User: The target is an XRE-family helix-turn-helix transcriptional regulator from Bacillota, possibly just one domain of it.

Target sequence: MTFSEKLKLIRKANNLTQADFANYIGISRGNLANIELGNVQPTQVFINCVSLMFNIDKNWLLDDNNNDLSALNGSTNMLSLIMEKYEQLDDKYKKFVETQINQLLEMQGDHREE

Starting minibinder: MSRKAREYRAELRALEARVARYERRGDRLLEAEAAGDPTAKAKFMRLMFGYMATGRRIDRVMELLEEELAQ

The two are predicted to dock like this:
């Protein structure tokens, strides 16, 4: 399987549309479609970003001769990984993180950004 | 072409140059990680967020440019 074929499998395993997946990884929907069709070659930085964001072994992702689909069994998106790490925190650290997030949201709400 | 459209095109060039710099820095960090640098992964993760944010800004500016040219 090519990188393009594997990328499509990762997107589908995470139940994401092309639009949602593209927005999540920071590329246009059209660019994602071209990568998935094999029309555009991805950079090493992009490949490693996908690996980190979806918890995919990058050695599997980089190796067109490795078609072991068990690599998808642990795939999840970065929001799910952040939630997993948050749930592992002791309660005092959970409360600290919640307080910092709320404080940042208040600061962001007071400062208009486009 | 309007002043806004020229400004958007200039921003796109700057953003594309920024993406190229992220890719060069990212490649060096991936090499450092492979060579055993214990700080390289954390540095790459910070770079990744800037790289992705730059990509989203490019998409937004392209959209604004298309709207400006359609007027």
């Amino acid at each position: 399987m090519t990188f393009s074929e594997k990328l499509k499998l990762i997107r589908k395993a995470n139940n994401l549309t092309q639009a949602d997946f593209a927005n999540y990884i920071g590329i246009s929907r059209g660019n994602l479609a071209n990568i998935e069709l094999g029309n555009v070659q991805p950079t090493q930085v992009f490949i490693n970003c996908v690996s980190l964001m979806f918890n995919i072994d990058k050695n599997w992702l980089l190796d067109d001769n490795n078609n072991d689909l068990s690599a998808l069994n642990g795939s999840t998106n970065m929001l799910s990984l952040i939630m997993e790490k948050y749930e592992q925190l002791d309660d005092k650290y959970k409360k600290f993180v919640e307080t910092q997030i709320n404080q940042l949201l208040e600061m962001q709400g007071d400062h208009r950004e486009e | 072409m309007s002043r806004k459209a020229r400004e958007y095109r200039a921003e796109l060039r700057a953003l594309e140059a920024r993406v190229a710099r992220y890719e060069r820095r990212g490649d060096r960090l991936l090499e450092a990680e492979a060579a055993g640098d214990p700080t390289a992964k954390a540095k790459f993760m910070r770079l990744m967020f800037g790289y992705m944010a730059t990509g989203r800004r490019i998409d937004r500016v392209m959209e604004l440019l298309e709207e400006e040219l359609a007027q």

How does this design sit on the target?

Advisor: Every structure and binding verdict here comes from computation, not measurement. The 71-residue binder mainly uses its second helix, where F44, M48, Y51 and M52 cover a largely hydrophobic target patch: I25, V45, N48, C49, L52 and M53. Further along, binder R56 hydrogen-bonds to the backbone of target N23, and binder D59 rests against target S28. On helix 1, E23 meets target T43 and V45, while L30 meets target Q44 and N48.

User: Is the first step, Y22I with R56M, neutral as far as binding goes?

Advisor: No, it is predicted to be highly detrimental. Y22 on helix 1 only grazes target V45, while R56 donates a hydrogen bond that methionine's side chain cannot. That loss may matter, but the variant has no reliable pose and neither mutation is isolated.

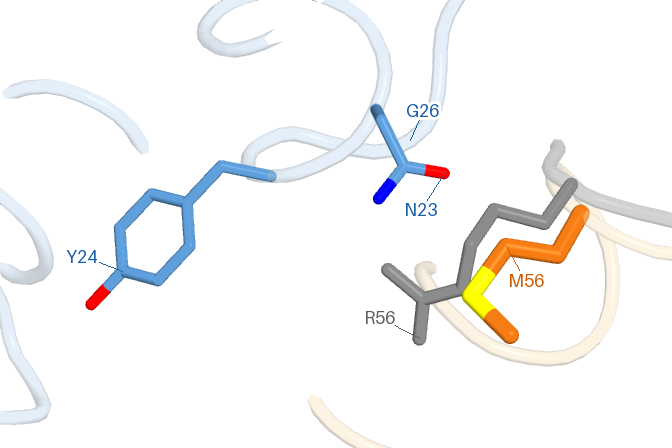
R56M is overlaid on the earlier pose, with the old side chain gray, the new one orange, and target N23, Y24 and G26 blue. In every panel, a dashed line is a polar contact in that particular model; the text follows the consensus of the predictions, so the two can differ.

User: How does E23L change affinity?

Advisor: Predicted affinity falls sharply. Glutamate lies against target T43 and V45, and the leucine variant cannot be placed with confidence. A polar side chain may better suit the neighborhood of the threonine hydroxyl.

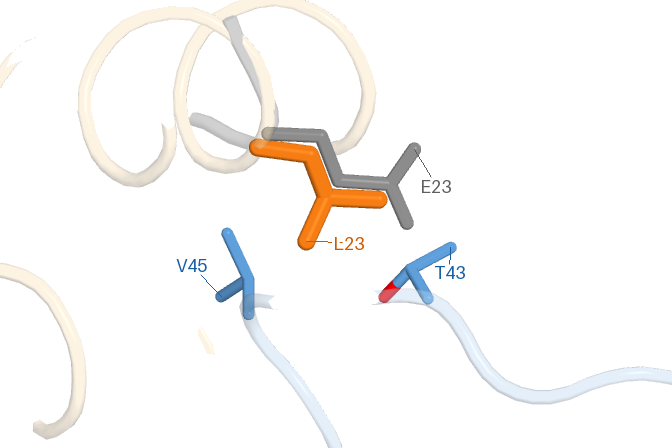
E23L is overlaid on the earlier pose beside target T43 and V45.

User: What does E33G do to the strength of the complex?

Advisor: It weakens the modelled complex greatly. E33 has no lasting target contact and the variant has no dependable pose, so contacts don't explain this. Flexible glycine may destabilize helix 1.

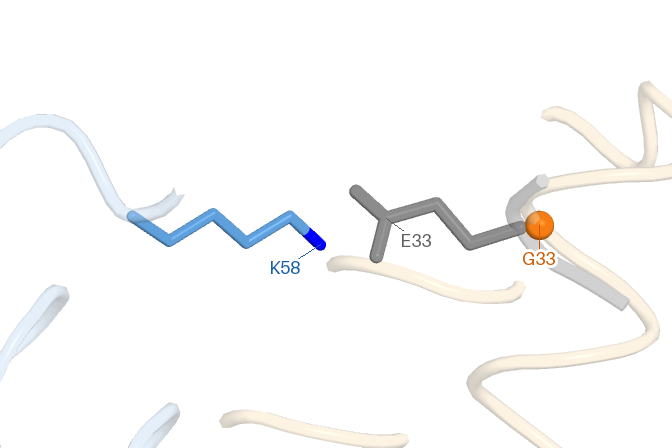
E33G is overlaid on the earlier pose, with target K58.

User: Is the variant with F44L and Y51F worse at binding than the current lead?

Advisor: Yes, it is predicted to be far worse. F44 covers target V45, N48, C49 and L52, and Y51 meets V45 and C49. The mutations remove an aromatic ring and a hydroxyl, respectively. No trustworthy pose emerges, and either loss could be responsible.

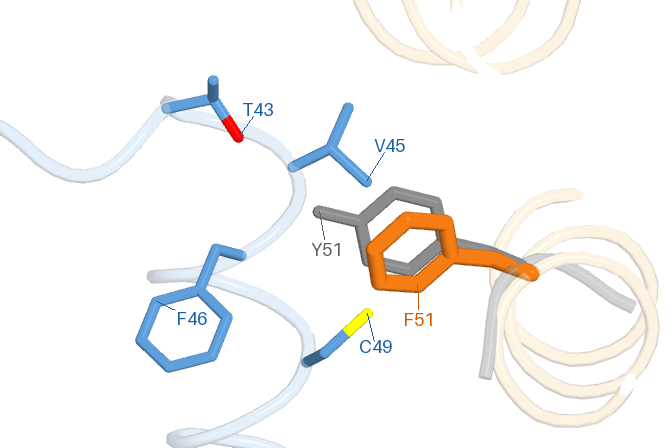
Y51F is overlaid on the earlier pose near target T43, V45, F46 and C49.

User: Is L47V a neutral change?

Advisor: No, computed binding is much poorer. L47 on helix 2 only brushes target V45, and the variant's placement is uncertain. So light a contact doesn't readily explain the drop.

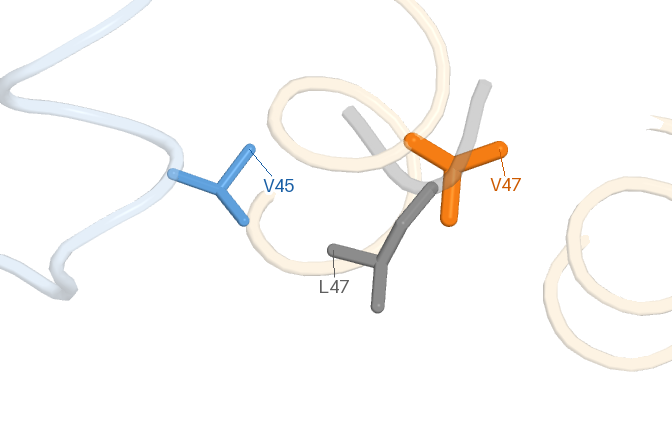
L47V is shown with target V45.

User: How does L47A affect affinity?

Advisor: It is expected to lower it steeply, again without a reliable pose. Both shorter side chains fare badly, so leucine's bulk may support local packing in this particular sequence. The starting design remains the current lead.

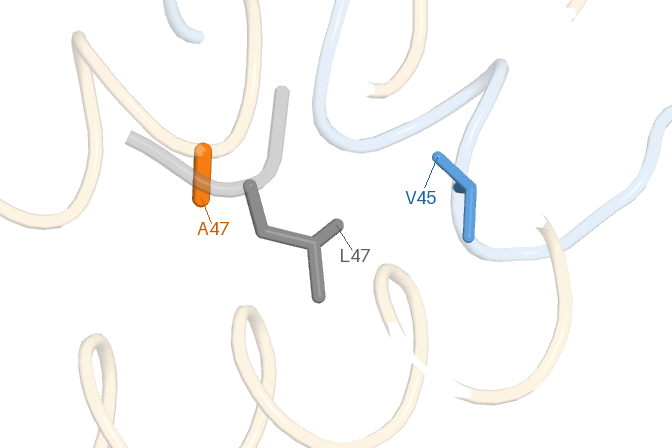
L47A is shown with target V45.

User: What does D59N do to the complex?

Advisor: It strengthens the predicted complex greatly and is carried forward. Where aspartate simply rests on target S28, asparagine hydrogen-bonds to the backbone of target I27. Its amide can donate to a carbonyl, as a carboxylate cannot, which plausibly explains the gain. Elsewhere, binder L30 picks up target V45, while E23 loses its packing.

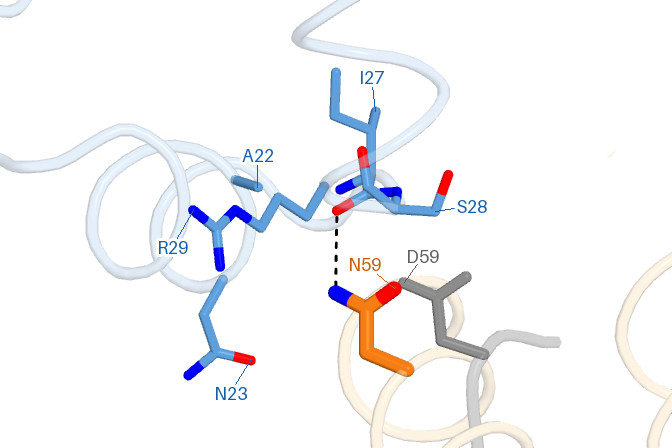
D59N is shown with target A22, N23, I27, S28 and R29.

User: Does R56H with N59H bind worse than this new lead?

Advisor: Yes, far worse by prediction. In the current lead, R56 bonds to the backbones of target N23 and Y24; H56 keeps only the N23 bond. H59 loses the bond to target I27 and merely skims the surface. The rigid rings may fit this backbone poorly, though their effects can't be separated.

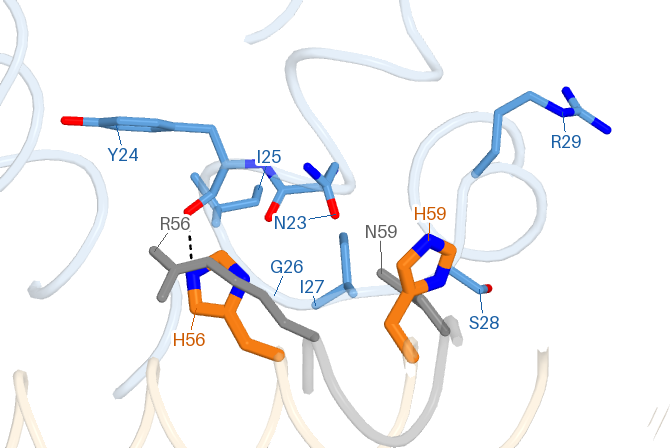
R56H and N59H are shown with target residues N23 through R29.

User: Is E63D neutral for binding?

Advisor: No, it is predicted to be beneficial, and it joins D59N in the current lead. E63, late in helix 2, has no steady partner, whereas D63 forms a salt bridge with target R29. The shorter side chain seems to position the same charge better. Binder N59 also gains a hydrogen bond to target N23.

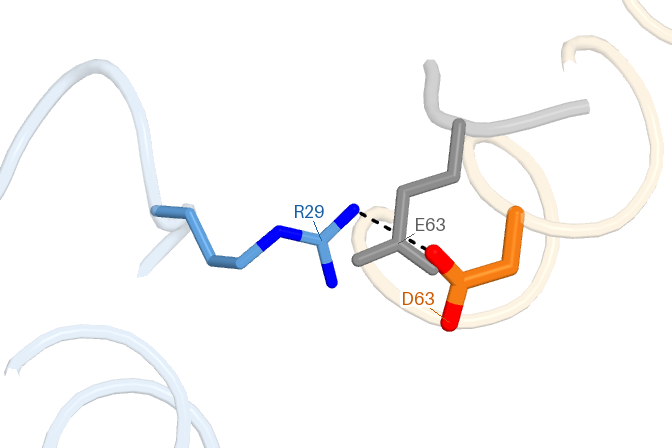
E63D is shown with target R29.

User: How do Y22H and R56Q together change affinity?

Advisor: They lower the computed affinity. H22 gives up tyrosine's faint touch on target V45. Q56 keeps the backbone bonds but loses arginine's packing against target N23 and G26, and binder M52 slips off target I25 and G26. Arginine's length may matter alongside its bonding, although Y22H could share the blame.

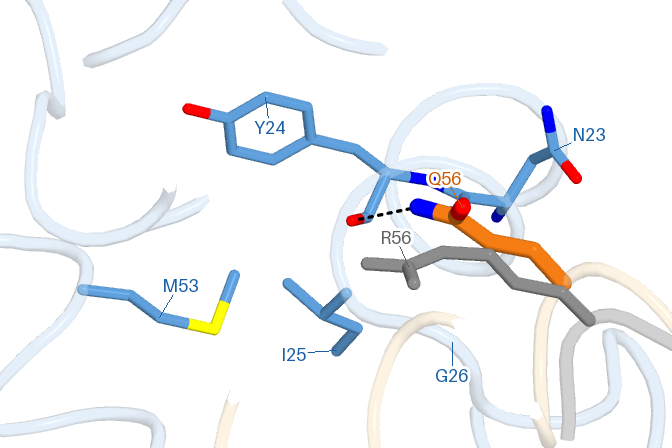
R56Q is shown with target N23, Y24, I25, G26 and M53.

User: What does D63Q do to binding strength?

Advisor: It is predicted to weaken it. Neutral glutamine loses the salt bridge to target R29 and finds no stable replacement. Since glutamate also trails aspartate, this position appears to need both negative charge and short reach.

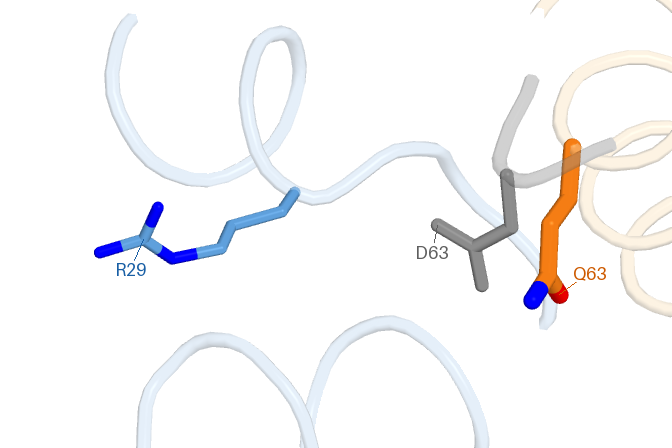
D63Q is shown with target R29.

User: Is the M48Y variant a poorer binder than the current lead?

Advisor: Yes, it is modelled as poorer. Methionine lies on target C49 and L52; tyrosine keeps C49 but trades L52 for M53. A backbone hydrogen bond between binder N59 and target R29 also disappears, suggesting that the bulky ring shifts how the helix sits.

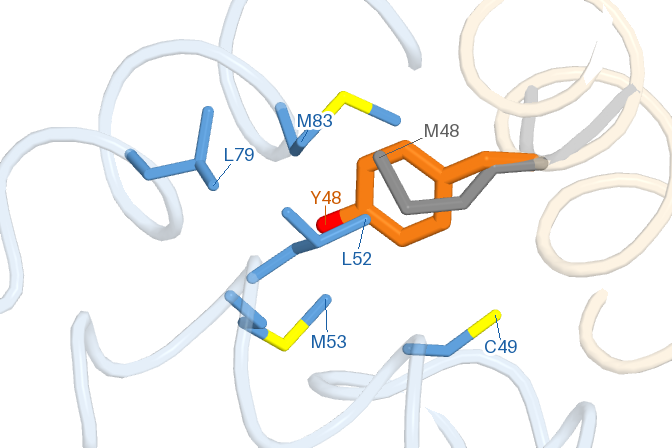
M48Y is shown with target C49, L52, M53, L79 and M83, the old binder overlaid on the new pose.

User: Is E23N with M48E a neutral step?

Advisor: Yes, predicted binding is about the same, so the current lead stays. Binder N23 adds a hydrogen bond to target T43, while E48 keeps target C49 but loses L52. Binder Y51 and M52 gain packing as L30 and F44 shed some. A helpful bond may be offsetting the cost of a charge on a hydrophobic patch.

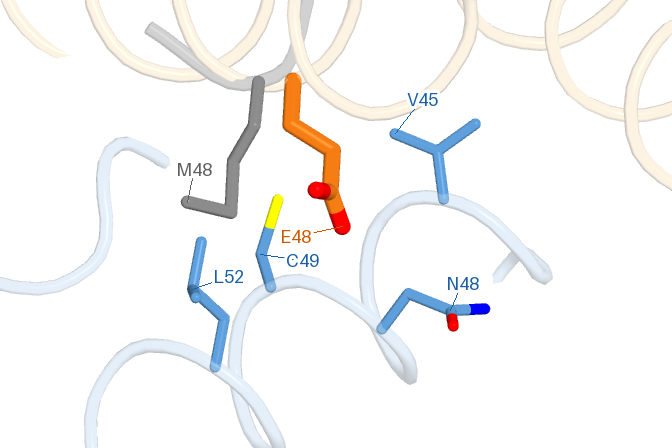
M48E is shown with target V45, N48, C49 and L52.

User: How does G55S change affinity?

Advisor: It lowers predicted affinity drastically. G55 on helix 2 sits lightly against target G26, I27 and S28. Serine adds a hydrogen bond to the G26 backbone, but binder N59 exchanges its bonds to target N23 and R29 for one to the S28 backbone. Even a small side chain may crowd this close approach.

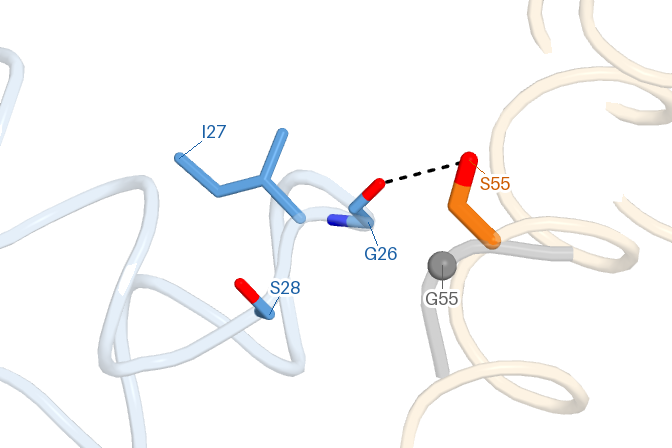
G55S is shown with target G26, I27 and S28.

User: What do L30A and R57M do to the strength of the complex?

Advisor: They are expected to weaken it. L30 spans target Q44, V45 and N48, whereas alanine reaches only Q44. Position 57 on helix 2 has no steady target contact either way. Lost leucine packing is a plausible cause, but this step doesn't isolate it.

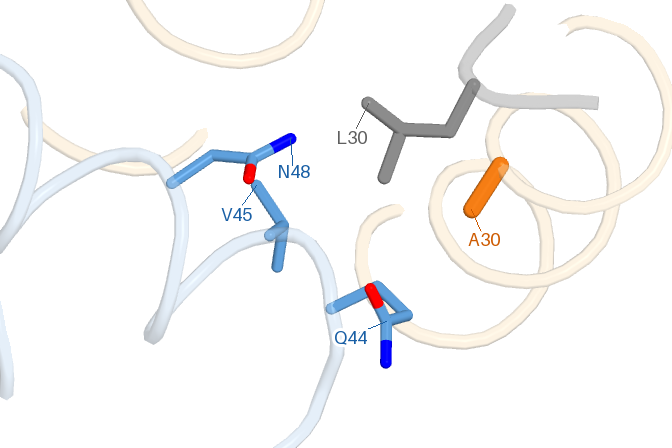
L30A is shown with target Q44, V45 and N48.

User: Is the variant with E23N and L47V worse at binding than the current lead?

Advisor: No, it is predicted to be better, and both mutations are kept. Binder N23 hydrogen-bonds to target T43, which glutamate only rests against. V47 grazes target V45, where L47 in the current lead makes no steady contact. Binder M48, Y51 and M52 gain target N48, F46 and C49, respectively, although binder F44 loses C49 and L52, and L30 loses N48. L47V alone fares very badly in the starting design, so its effect seems to depend on the surrounding sequence. Neither mutation earns sole credit.

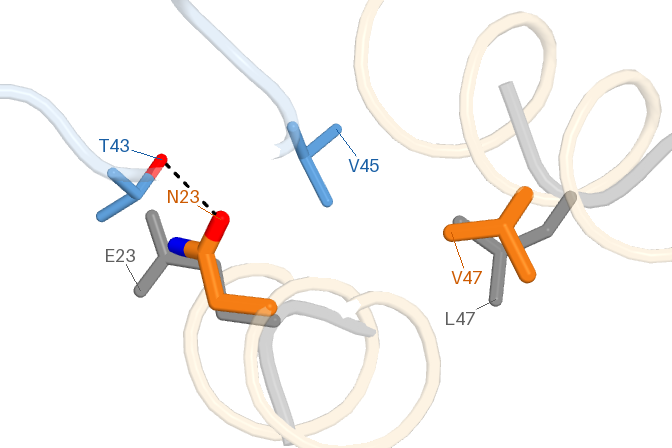
E23N and L47V are shown with target T43 and V45, the old binder overlaid on the new pose.

User: Which design is best overall?

Advisor: The one carrying E23N, L47V, D59N and E63D. Its interface is modelled with confidence, and its predicted binding is far better than the starting design's.

Final sequence: MSRKAREYRAELRALEARVARYNRRGDRLLEAEAAGDPTAKAKFMRVMFGYMATGRRINRVMDLLEEELAQ

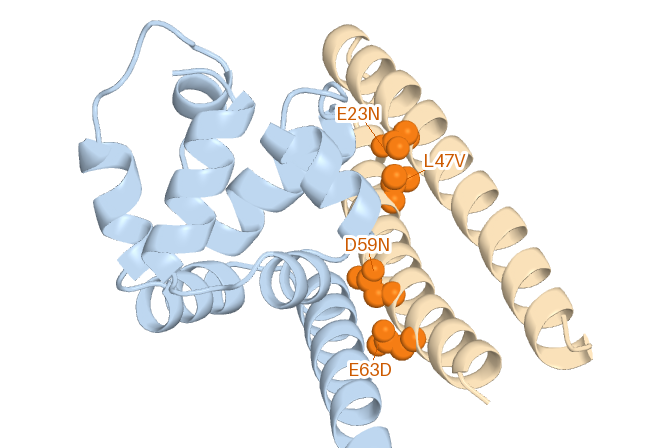
The final complex has the target in pale blue and the binder in pale orange, with side chains that differ from the start as orange spheres.

User: What does this target want from a binder?

Advisor: The predictions favor a hydrophobic center with well-placed polar groups on either side. Binder F44, M48, Y51 and M52 supply aromatic rings and flexible nonpolar chains around target V45 and C49, with L30 alongside on target Q44. Binder A42 and F49 also meet target Y93 and F96, though no step tests them.

Along target N23 through R29, the favored binder residues are a long hydrogen-bond donor at R56, a neutral amide at N59 and a short acid at D63, with G55 leaving room. On the other side, binder N23 offers target T43 a hydrogen bond, and is favored together with V47.

The predictions argue against leucine at binder position 23, glycine at 33, tyrosine at 48, serine at 55 and glutamine at 63, and against shortening L47 alone in the starting sequence. Replacing L30, F44, Y51 or R56 also looks risky, though that evidence comes only from paired mutations. An added hydrogen bond appears worthwhile only when the neighboring interactions can accommodate it.